The starting design is a 79-residue minibinder that rests its first and third helices against a BON domain-containing protein from an Anaerolineae bacterium.

Target sequence: MERIKNDIRQAVLDQLAADERVNAENIEVIVNDGTVTLRGTAPSYRSKWAAAEAARRVWGVYSVENQIDVRLPAPTDDERIATDIRDALMRDADLDSRHINVDVQGGQVTLRGTVSSGWAKSRAEDDARWTRGVVSVTNELVVVPSTSASDRQLAVQIEQALRRDAAVNAERIDVTVDDAHVTLSGIVRNWAERNAALEDALHVPGVVDVRDSLSISYAEAAGPTRALPSRGRRSL

Starting binder sequence: LSDYSPTTEEQRKLLREFSDLLIEKKYDEALKIFKKLIKKSRSKRLIRTLKELIFGGPEELNKEMRKFFEENVPDDILR

Structure prediction before any mutation:
């Protein structure tokens, strides 16, 4: 904990500079007790989102407060944005877009309607996020599950999915399910493990939503094993 | 409601139709489906899903739906 707060700030700055998705020259990085605050401007919502994602990958970061202001380089064409989002949704094999309504006002996107899974809801937001001209995304989609698995069945399937994922230490994660709403709690070693665990749960058919109550413990990641430069990826 | 059973396929189709009608601003038709779903089901999941779908609708429609909920659904679910 007495480590290197200035080194964290510099590592975040280096990560932002290296990430081609982050197209923002005037990003200020403030680090306080493992919380990174990002301020400045970005030309798109995807750049703003990518900046926070890049900061989260830095060792020693516990949370990111993304205060970047999105300033589009040109006036929005809301109809083009809506058309592009609808096309992306139609091409996404992970969701049925027939019941999704896309509303765009000044580049501010609202998604309304129904989807069949929490994963599909997440995919729809991602499809909107990566569309050019988007300033923000409000996801009001309601999950109407396609399956009737019980909460007990869902908990078992989630625990099995976590155990099958080599990126996840399932023994440190607790799964609670209430009316198909999942809470993951416990300890993960970094943001990559956190994201992997949340996605594993969200992919389980019948899951409506996943609430993140996980804590990152960098002490566990830097433990006594000669933890070596992991290539990070999973072999398939 | 003491019935925590999952929704049926018919109920899910009606939920999607209800949502589509709200988006299309066909509120009279939406209300008919809403009342059908509430009267024919005691499923807690169905009631929670319906509450999520009516969020953001017109104030008058929300009042009528809330009144119908209060007449047919225990208060602990509405909170």
């Amino acid at each position: 904990m007495e480590r290197i707060k200035n080194d964290i700030r510099q590592a975040v700055l280096d990560q932002l500079a290296a990430d081609e998705r982050v197209n923002a020259e005037n990003i200020e990085v403030i680090v306080n007790d493992g919380t990174v605050t990002l301020r400045g401007t970005a030309p798109s919502y995807r750049s703003k989102w990518a900046a926070a994602e890049a900061a989260r990958r830095v060792w020693g970061v516990y949370s990111v407060e993304n205060q970047i202001d999105v300033r589009l380089p040109a006036p929005t064409d809301d109809e083009r944005i809506a058309t592009d989002i609808r096309d992306a949704l139609m091409r996404d094999a992970d969701l049925d877009s027939r019941h999704i309504n896309v509303d765009v006002q000044g580049g501010q996107v609202t998604l309304r309607g129904t989807v069949s899974s929490g994963w599909a809801k997440s995919r729809a937001e991602d499809d909107a996020r990566w569309t050019r001209g988007v300033v923000s995304v409000t996801n009001e989609l309601v999950v109407v599950p396609s399956t009737s698995a019980s909460d007990r069945q869902l908990a078992v399937q989630i625990e099995q999915a976590l155990r099958r994922d080599a990126a996840v230490n399932a023994e440190r994660i607790d799964v609670t399910v209430d009316d198909a709403h999942v809470t993951l709690s416990g300890i993960v070693r970094n943001w990559a493990e956190r994201n992997a665990a949340l996605e594993d749960a969200l992919h389980v058919p019948g899951v409506v939503d996943v609430r993140d109550s996980l804590s990152i413990s960098y002490a566990e990641a830097a433990g006594p094993t000669r933890a070596l430069p992991s290539r990070g990826r999973r072999s398939l | 409601l003491s019935d925590y059973s999952p929704t049926t396929e018919e109920q899910r189709k009606l939920l999607r139709e209800f949502s589509d009608l709200l988006i299309e601003k066909k509120y009279d038709e939406a209300l008919k489906i809403f009342k059908k779903l509430i009267k024919k089901s005691r499923s807690k999941r169905l009631i929670r899903t319906l509450k999520e779908l009516i969020f953001g609708g017109p104030e008058e429609l929300n009042k009528e739906m809330r009144k119908f909920f209060e007449e047919n659904v225990p208060d602990d679910i509405l909170r």

All structures and outcomes here come from a structural model and, though plausible, are untested by experiment. Target residues are always identified as such; all others belong to the binder.

On helix 1, R12 and L15 lie against target V144, R16 and D20 meet target H99, and I23 touches target N101 and R112. On helix 3, E52 and L53 cover target V142, while R45 forms salt bridges with target D151 and D179, and R48 also pairs with the latter. P6, in a loop, rests on target S148.

## Step 1

What does R12K+L15E+S19N do on helix 1?

It comes out far behind the start in the prediction. R12 originally hydrogen-bonds to the backbone of target P145 and joins L15 on target V144, but the variant cannot be placed reliably. A charged glutamate beside that valine is a plausible cause, though no mutation is isolated.

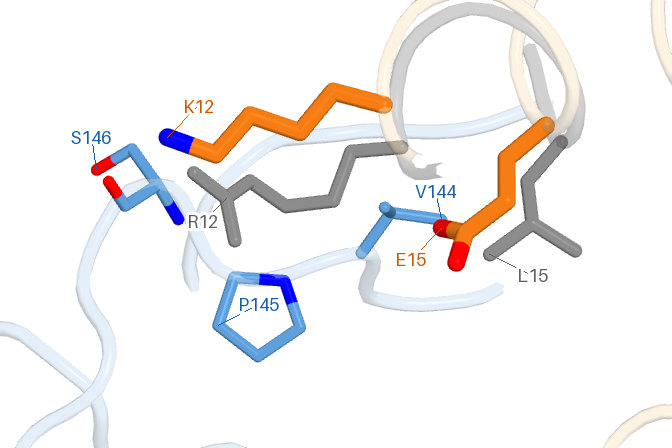
R12K+L15E overlaid on the earlier pose near target V144, P145 and S146, with old side chains gray, new ones orange and target residues blue. The close-ups each come from a single predicted structure, whose polar contacts are dashed; the text goes by what most predictions agree on, which may be fewer bonds.

## Step 2

How does I23V+R45M+L53Q compare with the start?

It is predicted to diminish binding greatly, and no dependable pose emerges. Methionine cannot form R45's salt bridges, glutamine is polar where leucine covered target V142, and valine has less reach toward target N101 and R112. Any of these could contribute.

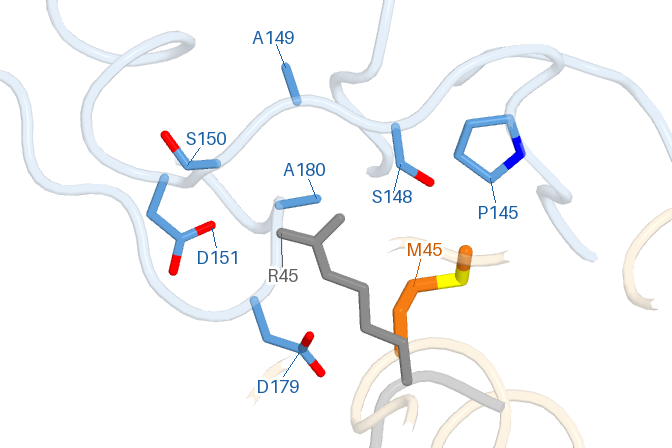
R45M beside target D151, D179 and neighboring residues.

## Step 3

What happens when R16L+E52V swaps charged side chains for hydrophobic ones?

Predicted binding is about unchanged, so the start is kept. L16 still touches target H99, and V52 target V142, suggesting that neither contact needs a charge. Elsewhere, R45 picks up target P145 while P6 leaves target S148.

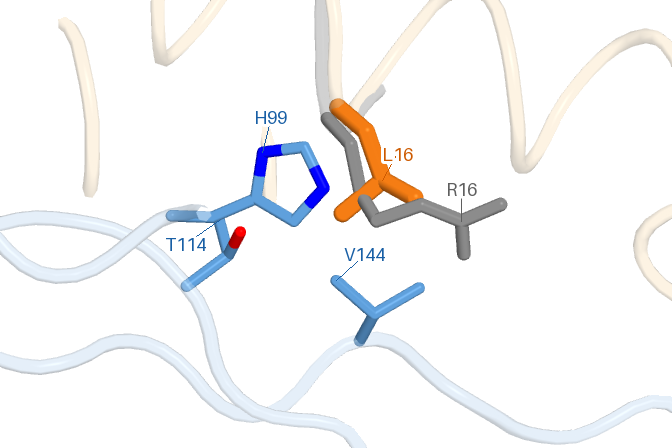
R16L with target H99, T114 and V144.

## Step 4

How does P6K+R16G+I23L fare?

The prediction puts it far behind the start, with its placement uncertain. Glycine removes the side chain that meets target H99 and may loosen helix 1. Losing the rigid proline at target S148, or reshaping position 23, could also matter.

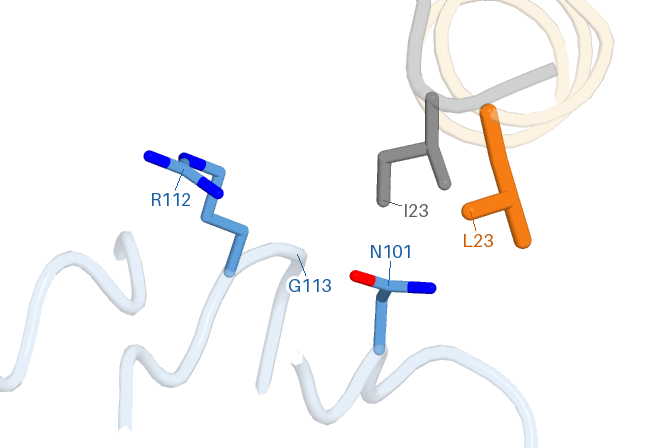
I23L overlaid on the earlier pose near target N101, R112 and G113.

## Step 5

What follows from R45S+L53P on helix 3?

The pair is predicted to diminish binding sharply, and the model finds no convincing arrangement. Serine lacks the charge that pairs with target D151 and D179, while proline probably distorts the helix where it meets target V142.

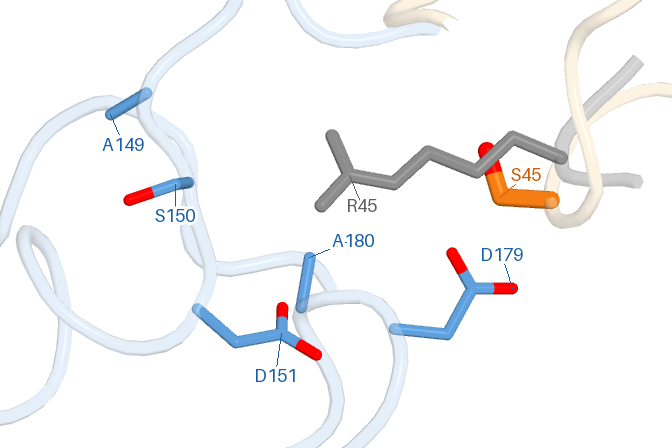
R45S overlaid on the earlier pose near target A149, D151 and D179.

## Step 6

Where does T7M+S43N+L53I stand against the start?

It comes out ahead in the prediction and becomes the best design so far. I53 covers target V142 as leucine did, M7 newly brushes target V144 and P145, and loop position 43 still makes no lasting contact. A snugger hydrophobic fit is possible, but the contacts do not show which mutation helps.

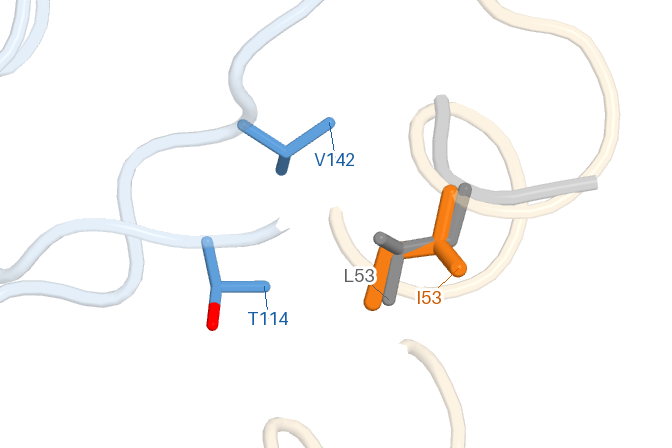
L53I beside target T114 and V142.

## Step 7

What does Y4N+N62K do in the loops of this new design?

It comes out about level in the prediction and is not kept. Y4's contact with target D179 disappears, K44 gains a salt bridge to target D178, and position 62 stays unengaged. The loss and gain may offset each other.

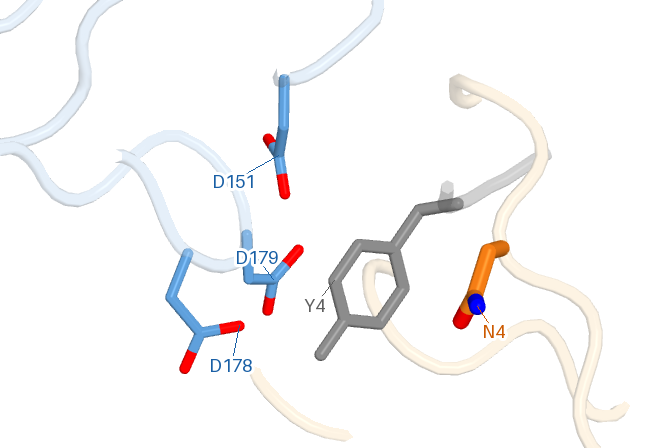
Y4N near target D151, D178 and D179.

## Step 8

How does the design respond to L15W+P58H+N62E?

It falls far behind in the prediction and has no trustworthy pose. Tryptophan may be too bulky for L15's place against target V144. Replacing P58 could also unsettle the loop beside target E140.

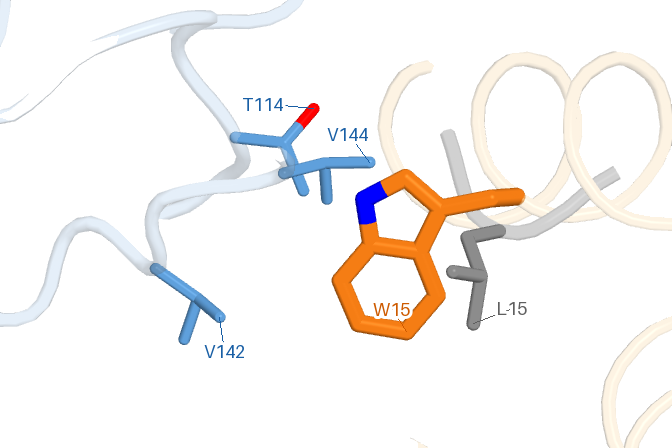
L15W overlaid on the earlier pose near target T114, V142 and V144.

## Step 9

What is the effect of D3H+T49V+P58L?

Predicted binding stays much the same, and the step 6 design stands. V49 grazes target V142 through V144, like the similarly sized threonine, and position 3 remains unengaged. Position 58 trades packing on target E140 for a backbone hydrogen bond to it, while Y4 leaves target D179.

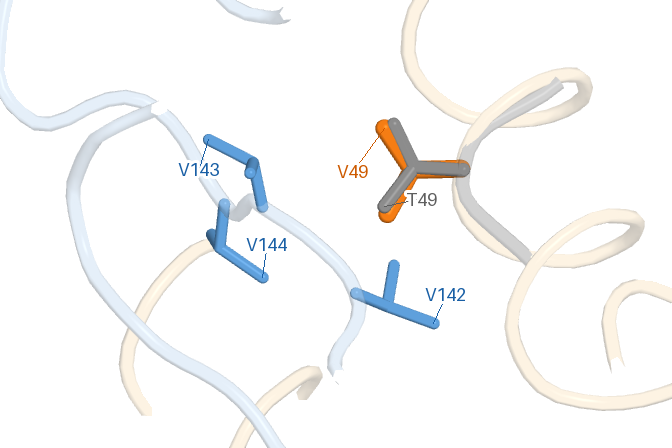
T49V alongside target V142, V143 and V144.

## Step 10

What comes of the charge reversals E52K+E59K?

They are predicted to boost binding, and both are carried forward. K52 keeps the contact with target V142 and adds a hydrogen bond to target H181, as suits a long carbon chain ending in a donor. Position 59 has no lasting contact either way, although added positive charge may complement the site's acidic residues.

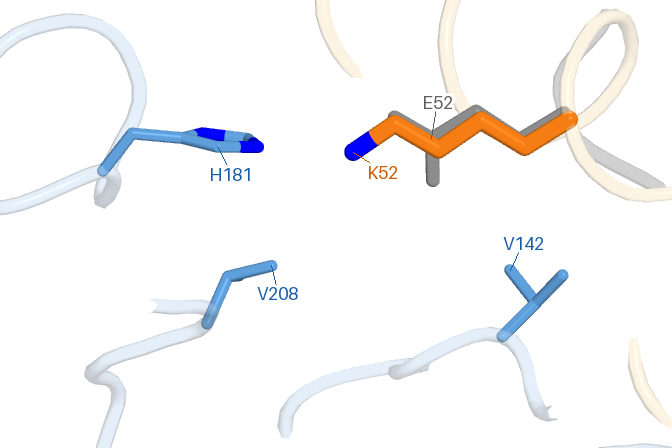
E52K with target V142, H181 and V208.

## Step 11

How does K52M+L61M compare with the step 10 design?

It comes out far behind in the prediction. M52 still touches target V142 but loses the hydrogen bond to target H181, and position 61 shifts from grazing target R112 to resting on target T110. Earlier designs manage without that bond, so the loop change may share responsibility.

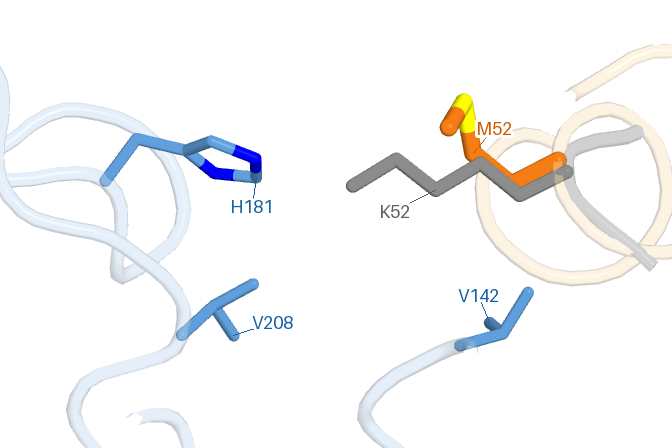
K52M with target V142, H181 and V208.

## Step 12

What does R12T+I53M change?

It is predicted to diminish binding. The shorter T12 retains target V144 but loses arginine's contact with target S146 and its hydrogen bond to the backbone of target P145. M53 stays on target V142, so lost reach is the more visible explanation, though methionine may also fit differently.

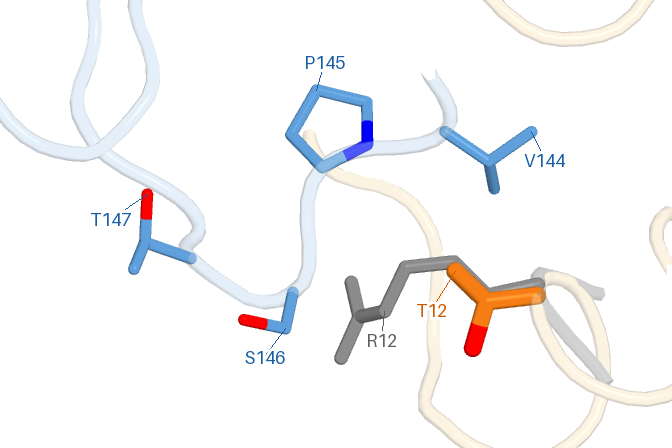
R12T beside target V144, P145, S146 and T147.

## Step 13

How does S2V+K44R+G56S fare?

This variant comes out ahead in the prediction and is now the best design so far. R44 forms a salt bridge with target D178, where K44 had no steady partner. S56 lightly touches target V142 as well as target E140, and the G57 backbone gains a hydrogen bond to the latter; position 2 stays unengaged. Either the bridge or a better-seated loop could explain the gain.

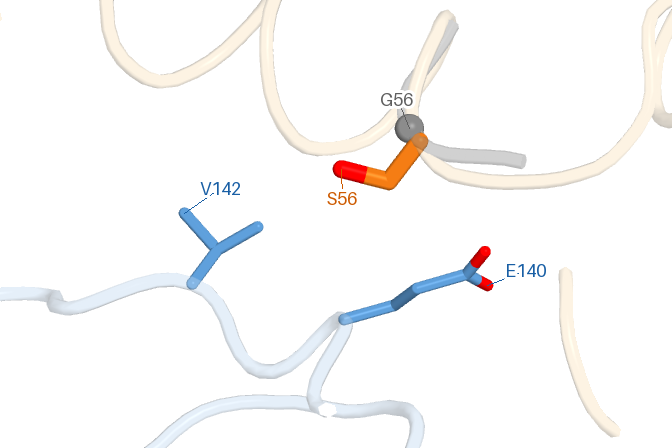
G56S near target E140 and V142.

## Step 14

What happens when S19D+D20N+R45K is added?

It is predicted to diminish binding severely, leaving no reliable pose. By now R45 hydrogen-bonds to the backbone of target A149 besides bridging target D151 and D179, a network that lysine's smaller head may not sustain. Moving the negative charge from position 20, at target H99, to position 19, near target G113 and T114, may also cost.

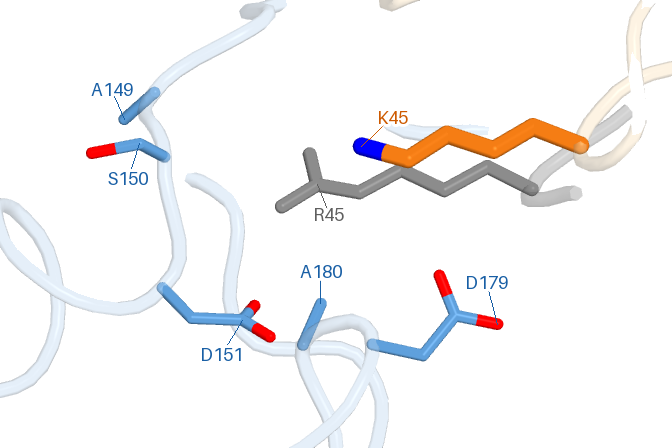
R45K among target A149, D151 and D179.

## Step 15

Where does I23H+I53L land?

It comes out behind the step 13 design in the prediction. H23 keeps target N101 but loses target R112, while the restored L53 still covers target V142. New contacts from R44 to target D179 and S56 to target E140 apparently do not compensate. Isoleucine may fit better at either position.

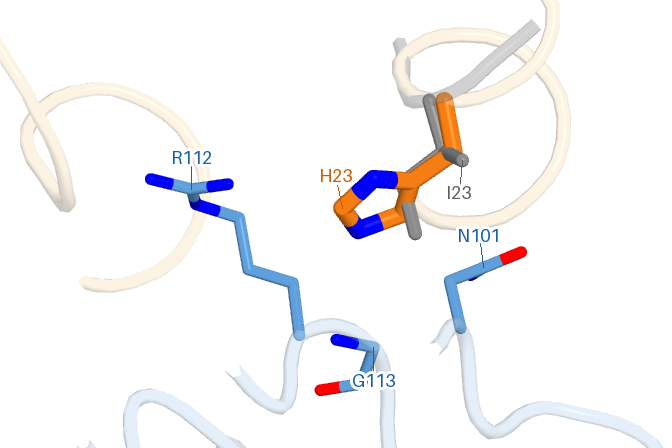
I23H with target N101, R112 and G113.

## Step 16

What results from T49P+I53L+L61Q?

The prediction places it far behind. P49 grazes only target V142, losing target V143 and V144, and probably strains helix 3. Q61 gives up leucine's packing against target R112. L53 remains on target V142, and the drop comes despite R12 gaining target S146 and R48 gaining target H181.

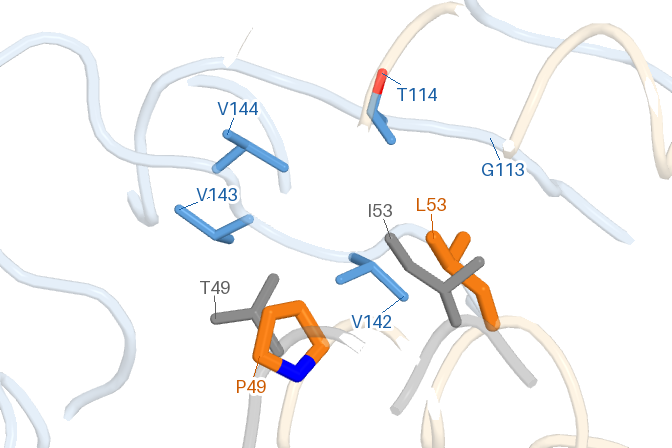
T49P+I53L near target T114, V142, V143 and V144.

## Step 17

How does D20E+R48K+K52E compare with the best design so far?

It is predicted to diminish binding greatly. E20 keeps the hydrogen bond to target H99 and K48 the salt bridge to target D179, but each loses its packing. E52 no longer bonds to target H181. R44 takes up a bridge to target D179 as R45 loses its own, suggesting that the arrangement of charges matters.

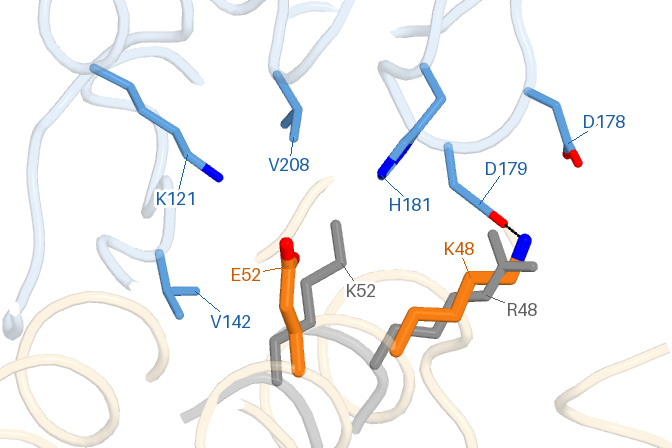
R48K+K52E near target V142, D178, D179 and H181.

## The resulting design

The best design overall comes from step 13 and is far ahead of the start in the prediction. It carries S2V+T7M+S43N+K44R+E52K+L53I+G56S+E59K.

Final binder sequence: LVDYSPMTEEQRKLLREFSDLLIEKKYDEALKIFKKLIKKSRNRRLIRTLKKIIFSGPKELNKEMRKFFEENVPDDILR

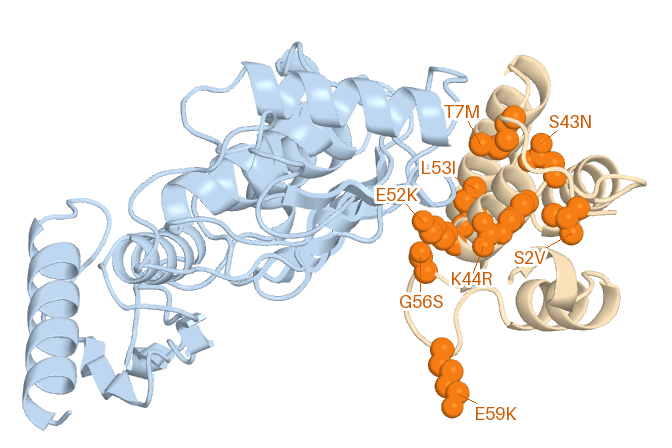
The whole final complex, with the target pale blue, the binder pale orange and side chains that differ from the start as orange spheres.

Because the mutations come in groups, preferences at single positions are inferences. On helix 3, the predictions favor arginines at 44, 45 and 48 facing target D151, D178 and D179, isoleucine at 53 on target V142, and lysine at 52 reaching target H181. In the following loop, they favor a backbone hydrogen bond to target E140 and leucine at 61 against target R112.

On helix 1, they favor a long donor at 12 for the backbone of target P145, leucine at 15 on target V144, aspartate at 20 for target H99, and isoleucine at 23 against target N101 and R112. Position 16 appears to accept arginine or leucine. The predictions argue against proline in helix 3, glycine at 16, charge or great bulk at 15, and assuming that lysine can stand in for an interface arginine.